Designing a minibinder against a signal recognition particle protein

The target is a signal recognition particle protein from Hyphomicrobiales, possibly a single domain of it.

Target sequence: MNRILAIGLCLLASGPALAWDEAQRNTLARSLATLLASEAACELSYSQDAIRLFIDKQVPANDMQFPTELTNSLFFRAEELKEMSASQKTAHCHQIERIARSYSFIK

Starting minibinder: DPELEAILAAVQEPLRNEWLDRMNREVGEAQREGEKRGEEASEEDVLAIQKGLISEYRKELKELKKEVREEYAEVQAALA

In silico complex, binder last:
Amino acid sequence: MNRILAIGLCLLASGPALAWDEAQRNTLARSLATLLASEAACELSYSQDAIRLFIDKQVPANDMQFPTELTNSLFFRAEELKEMSASQKTAHCHQIERIARSYSFIK
Amino acid sequence: DPELEAILAAVQEPLRNEWLDRMNREVGEAQREGEKRGEEASEEDVLAIQKGLISEYRKELKELKKEVREEYAEVQAALA
């Protein structure tokens, strides 16, 4: 099936190599933004080395859209945190602390 | 009320993602235009876009939360 091989060659440049794509970048950036924006709001103090290692392991070095997505997501999360009631903040910060600990951002 | 807070969080996330997608598109367009003119102009254009979009997001979020709270109160009253 020589036509299948020719089609396969064209698709190899774009098809199965989508393990890191826009959706995964946005999901990771948005999740990380929630954690980072919550550091000050929840009175936590993250290890900067742990944050760097987390990004190094997850984000390809040449993805310059990840910092943009992270920055934009931080704007949105910071705005949402301002609108939390005291009870919402307590529940949110409790969950944030659990997640930050699981990522080794805090002890 | 933890149940209400969970519902609010659940409806808020798709709205945030929609506005983030819009911001990413507009910031990306402005960054490409700024590269043609100079980086300082691009930074001012990006900030204006971010502030404008966050302002509109805040307005829509406030209306969404109001609608959810009203519907929740109606359901709670019906269950009483």
């Amino acid at each position: 099936m020589n036509r299948i091989l020719a089609i396969g060659l064209c698709l190899l440049a774009s098809g199965p190599a989508l393990a890191w794509d826009e959706a995964q970048r946005n999901t990771l950036a948005r999740s990380l933004a929630t954690l980072l924006a919550s550091e000050a709001a929840c009175e936590l103090s993250y290890s900067q080395d742990a944050i760097r290692l987390f990004i190094d392991k997850q984000v390809p070095a040449n993805d310059m859209q990840f910092p943009t997505e992270l920055t934009n997501s931080l704007f949105f999360r910071a705005e949402e945190l301002k609108e939390m009631s005291a009870s919402q903040k307590t529940a949110h910060c409790h969950q944030i602390e659990r997640i930050a600990r699981s990522y080794s951002f805090i002890k | 009320d933890p149940e209400l807070e969970a519902i609010l969080a659940a409806v808020q996330e798709p709205l945030r993602n929609e506005w983030l997608d819009r911001m990413n598109r507009e910031v990306g367009e402005a960054q490409r235009e700024g590269e043609k003119r100079g980086e300082e102009a691009s930074e001012e254009d990006v900030l204006a876009i971010q502030k404008g979009l966050i302002s509109e997001y805040r307005k829509e979020l406030k209306e969404l939360k109001k609608e959810v709270r009203e519907e929740y109160a109606e359901v709670q009253a019906a269950l009483a």

All structures and binding effects described here come from computer predictions, and none is an experimental finding.

The first step makes three mutations in the binder: E5->Q, Y57->G and L61->K. E5, on the first helix, rests against the target's Q88. On the second helix, Y57 lies against the target's F76 and E80 and hydrogen bonds to E80, while L61 has no lasting contact. The modelled interface deteriorates sharply, and the binder can no longer be placed with confidence. Glycine removes a whole aromatic side chain and tends to destabilize helices, so it is a natural suspect, but the three effects cannot be separated. The starting design remains the baseline.

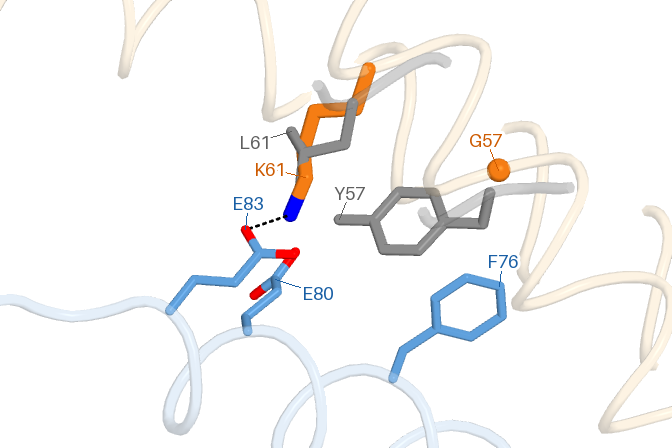
Y57->G and L61->K near the target's F76, E80 and E83, with old side chains in gray, new ones in orange and target residues in blue. Dashes in these pictures mark polar contacts in a single prediction; only those that persist from model to model count as bonds in the text.

The second step tries Y57->L alone, replacing the same tyrosine that touches the target's F76 and E80. The modelled interaction gets weaker, with no reliable pose. Leucine is hydrophobic and suits a helix, but it has neither a flat ring to lay against F76 nor a hydroxyl to offer E80. Either loss could matter.

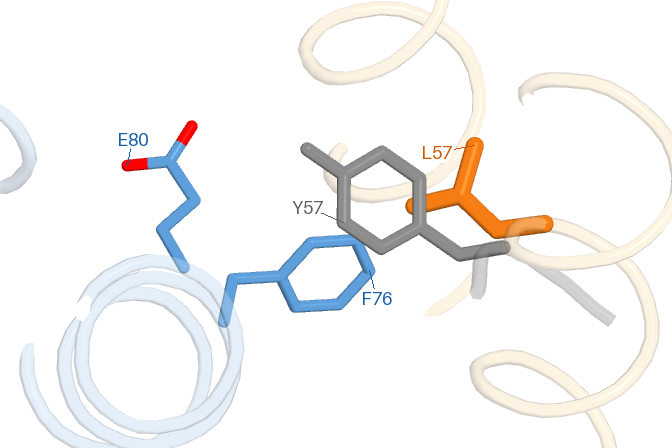
Y57->L beside the target's F76 and E80.

Next comes Q50->F, also on the binder's second helix. The glutamine hydrogen bonds to the target's N72 and leans on F75. The modelled interface deteriorates, and the binder's placement becomes uncertain. A second aromatic ring beside F75 might look attractive, but phenylalanine is bulkier and its side chain cannot make the hydrogen bond.

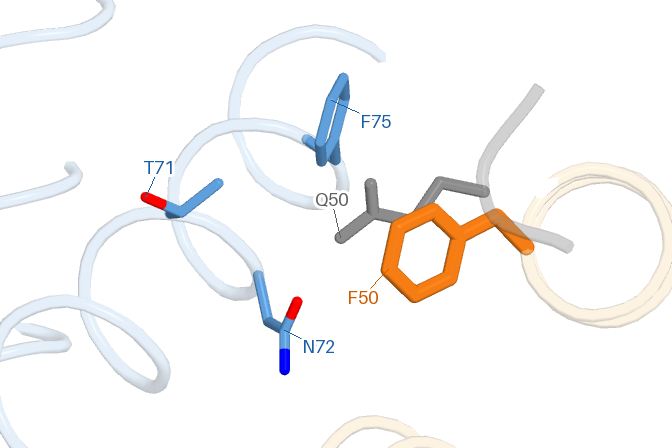
Q50->F with the target's T71, N72 and F75.

Step four, Q50->E, keeps the shape of that N72-bonding glutamine and gives it a negative charge. The result is a weaker modelled interaction, again without a trustworthy pose. Glutamine can both donate and accept hydrogen bonds, whereas charged glutamate only accepts them. The charge may also be unwelcome beside the target's nonpolar F75.

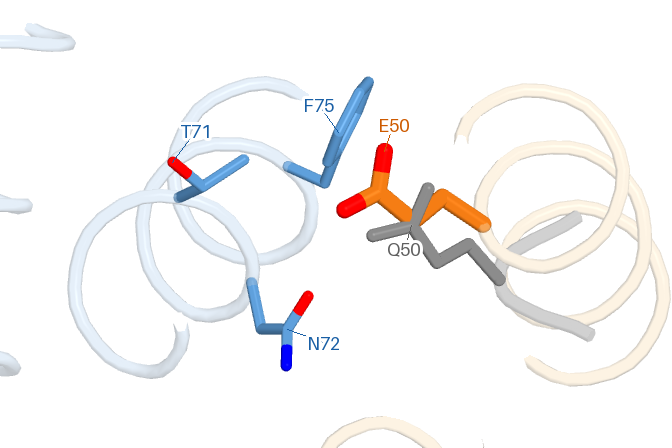
Q50->E with the target's T71, N72 and F75.

Step five combines W19->Y, E74->A and Q76->M in the binder. W19, on the first helix, touches the target's F76, while the other two sit late in the second helix without persistent target contacts. The modelled interface improves, and this design becomes the baseline. Y19 still meets F76, and the new alanine and methionine make no regular contact. The smaller ring may fit better, or the other two residues may favor the binder's helix, but none of the three can be credited individually.

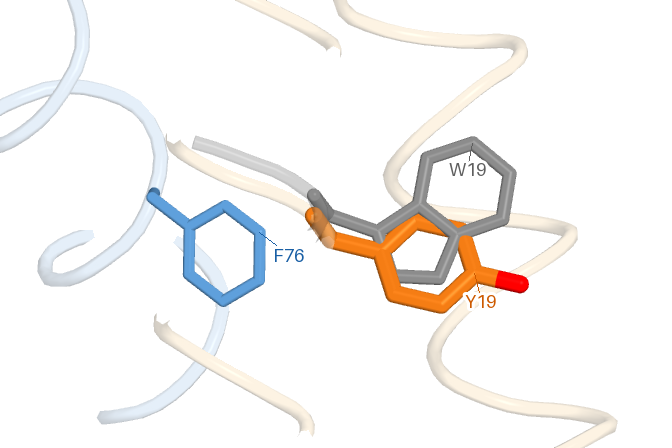
W19->Y next to the target's F76.

Step six returns to the binder's glutamine at the target's N72 and F75 with Q50->H. The modelled interaction gets weaker, and no dependable pose emerges. Histidine can form hydrogen bonds, but its ring holds the polar atoms in a different geometry. Taken together, the three replacements suggest that this site prefers a flexible, neutral amide.

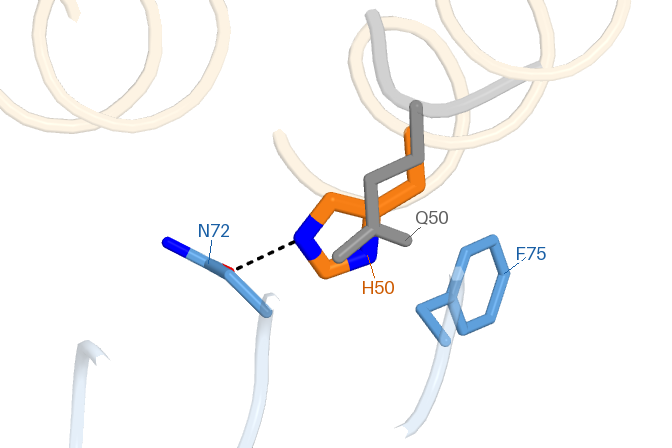
Q50->H beside the target's N72 and F75.

In step seven the binder receives M23->L, K51->M and I54->V. M23, on the first helix, sits against the target's N72 and F76. On the second helix, K51 only grazes F75, and I54 contacts both F75 and F76. Together the mutations make the modelled interface deteriorate, so the baseline stays. L23 keeps the same partners, M51 settles against F75, and V54 touches F75, F76 and E79. These contacts do not explain the decline or show which mutation causes it.

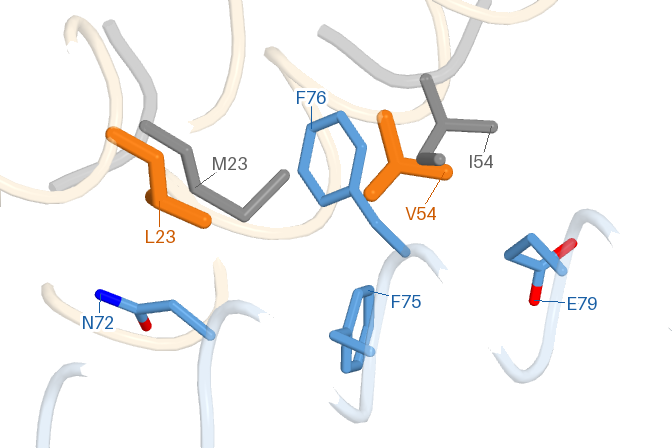
I54->V and M23->L among the target's N72, F75, F76 and E79.

Step eight is V27->Y, at a position on the binder's first helix that just brushes the target's N72. The modelled interaction gets weaker, and the binding arrangement is left in doubt. Tyrosine may be too large here, close to where the binder's N24 and Q50 hydrogen bond to N72.

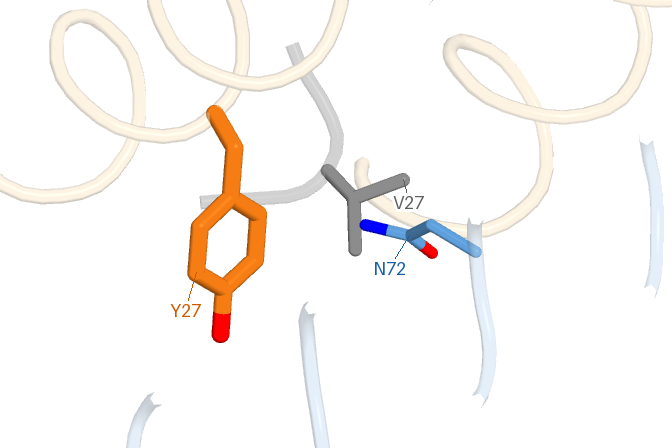
V27->Y near the target's N72.

Step nine tests L20->F. This leucine on the binder's first helix nestles among the target's R30, N72, S73 and F76. The modelled interface deteriorates badly, leaving no credible pose. Both side chains are hydrophobic, so the likely problem is shape: a broad, rigid ring may not fit a space that suits leucine.

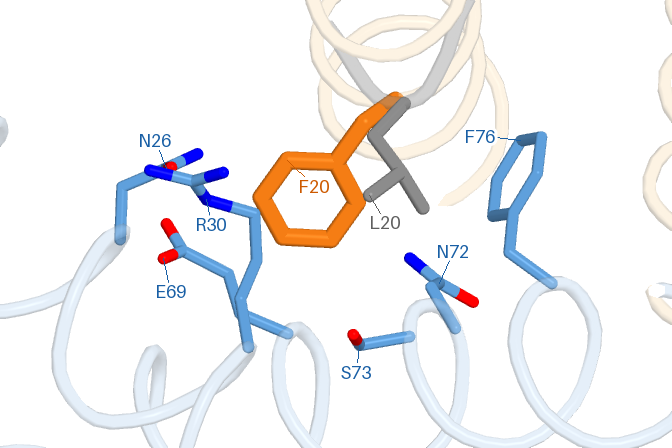
L20->F surrounded by the target's N26, R30, E69, N72, S73 and F76.

The tenth step, A30->L, enlarges an alanine on the binder's first helix that has no regular contact with the target. The modelled interaction gets stronger, and the mutation joins the baseline. L30 makes no lasting target contact either, so the gain has no direct explanation at the interface. Leucine might help the binder's two helices hold together.

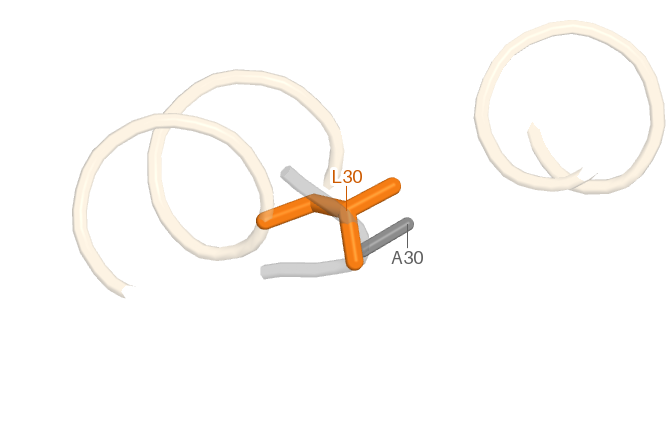
A30->L, with no target residue close enough to be drawn.

Step eleven brings together E5->K, L20->F and Y57->F. In the current baseline, the binder's E5 hydrogen bonds to the target's Q88, L20 contacts R30, S73 and F76, and Y57 retains its contacts with F76 and E80. The modelled interaction gets much weaker, and the pose is unreliable. L20->F was already very costly alone and could account for this. The result therefore says little about reversing the charge at position 5 or removing the hydroxyl at 57.

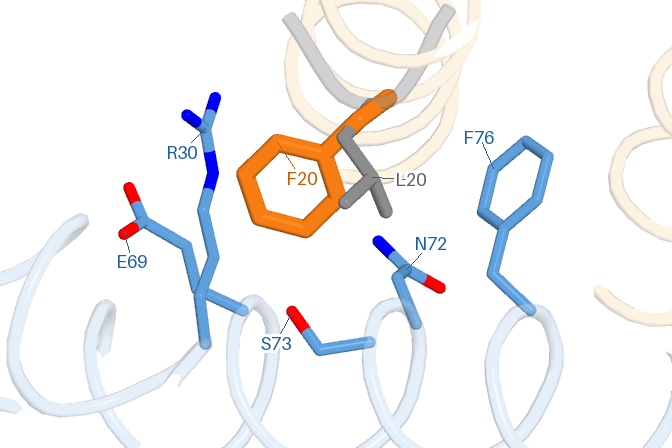
L20->F with the target's R30, E69, N72, S73 and F76.

Step twelve makes Q31->R on the binder's first helix, where the glutamine now rests on the target's T68 and hydrogen bonds to it. The modelled interface deteriorates. Arginine finds no consistent partner on the target, which suggests that the shorter, neutral glutamine is better matched to this small polar site.

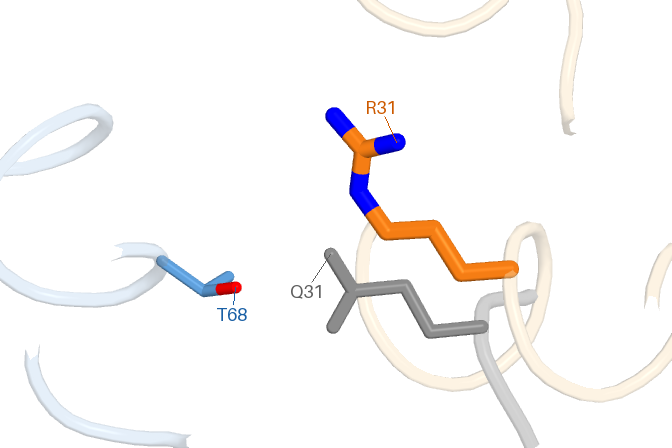
Q31->R near the target's T68.

With L20->D, step thirteen puts a small, acidic side chain in place of the binder's leucine at the target's R30, S73 and F76. The modelled interface deteriorates severely, and no convincing pose remains. Aspartate could in principle pair with R30, but it probably sacrifices hydrophobic contact and pushes a charge into a partly buried space. It is also a poorer helix former.

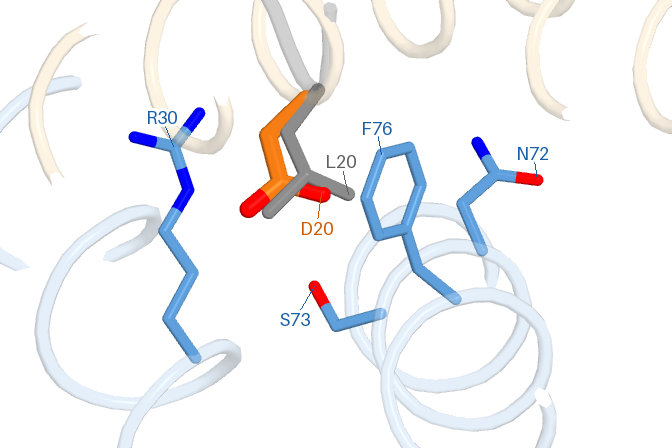
L20->D, laid onto the earlier design's pose, with the target's R30, N72, S73 and F76.

Step fourteen tries M23->F, replacing the binder's methionine against the target's N72 and F76. The modelled interaction gets far weaker. F23 touches N72 but loses F76, and the whole binder shifts. Its hydrogen bonds from Q31 to T68 and from Q50 to N72 disappear. N24 trades packing against the target's E69 for a hydrogen bond to it, and Q50 bonds to the backbone of F75, but these do not compensate. The rigid ring seems unable to fit where a flexible methionine does.

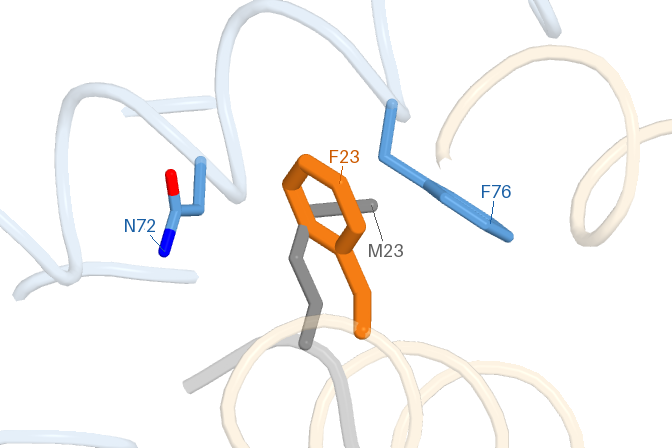
M23->F beside the target's N72 and F76.

Step fifteen is L20->Y, again at the binder's leucine that meets the target's R30, S73 and F76. Here the modelled interface deteriorates greatly. Tyrosine keeps those partners, reaches N72 and N26, and hydrogen bonds to N26. Elsewhere, however, two salt bridges vanish: binder D21 to target R30, and binder R58 to target E83. The larger side chain probably disturbs the surrounding fit, showing how extra local contacts can come at a greater cost to the rest of the interface.

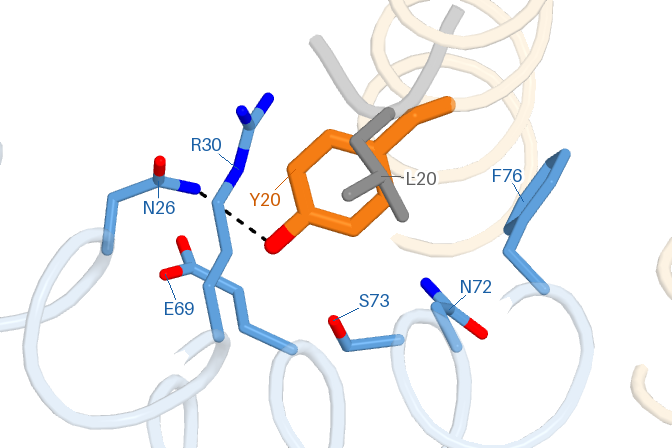
L20->Y among the target's N26, R30, E69, N72, S73 and F76.

Step sixteen applies I54->V by itself. In this baseline, the binder's isoleucine lies against the target's F75, F76 and E79. The modelled interaction gets stronger, and the valine is kept. It touches the same three residues with one carbon fewer, perhaps allowing a more comfortable fit. This points to M23->L, K51->M or the combination as the trouble in step seven, although the baseline has since gained L30.

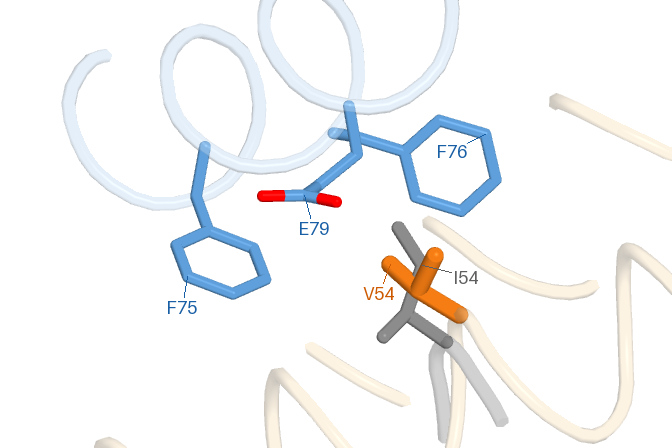
I54->V against the target's F75, F76 and E79.

The best design overall carries W19->Y, A30->L, I54->V, E74->A and Q76->M. Its modelled interface is confidently placed and greatly improved over the start.

Final minibinder: DPELEAILAAVQEPLRNEYLDRMNREVGELQREGEKRGEEASEEDVLAIQKGLVSEYRKELKELKKEVREEYAAVMAALA

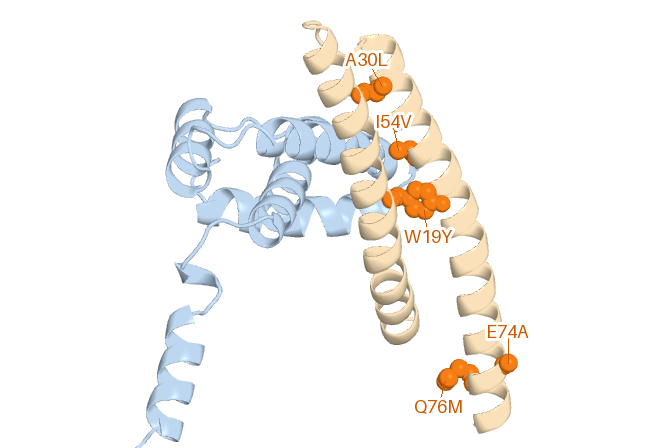
The whole final complex, with the target in pale blue, the binder in pale orange and side chains that differ from the start as orange spheres.

The predictions favor a closely fitted hydrophobic patch around the target's F75 and F76. The binder's Y19, L20, M23, V54 and Y57 gather around F76, while L47, Q50 and V54 cover F75. Leucine is preferred at 20, flexible methionine at 23, compact valine at 54 and tyrosine at 57, where it also hydrogen bonds to the target's E80.

Around that patch, the predictions favor neutral glutamines at binder positions 31 and 50, bonding to the target's T68 and N72. The best design also retains charge pairs from binder R16 to target E80, D21 to R30, and R58 to E79 and E83, with hydrogen bonds from binder Q12, N17 and N24, though none of these positions was mutated. The changes to avoid, by these predictions, are aromatic rings at binder positions 20, 23, 27 and 50, charged replacements at 20, 31 and 50, and loss of the tyrosine at 57.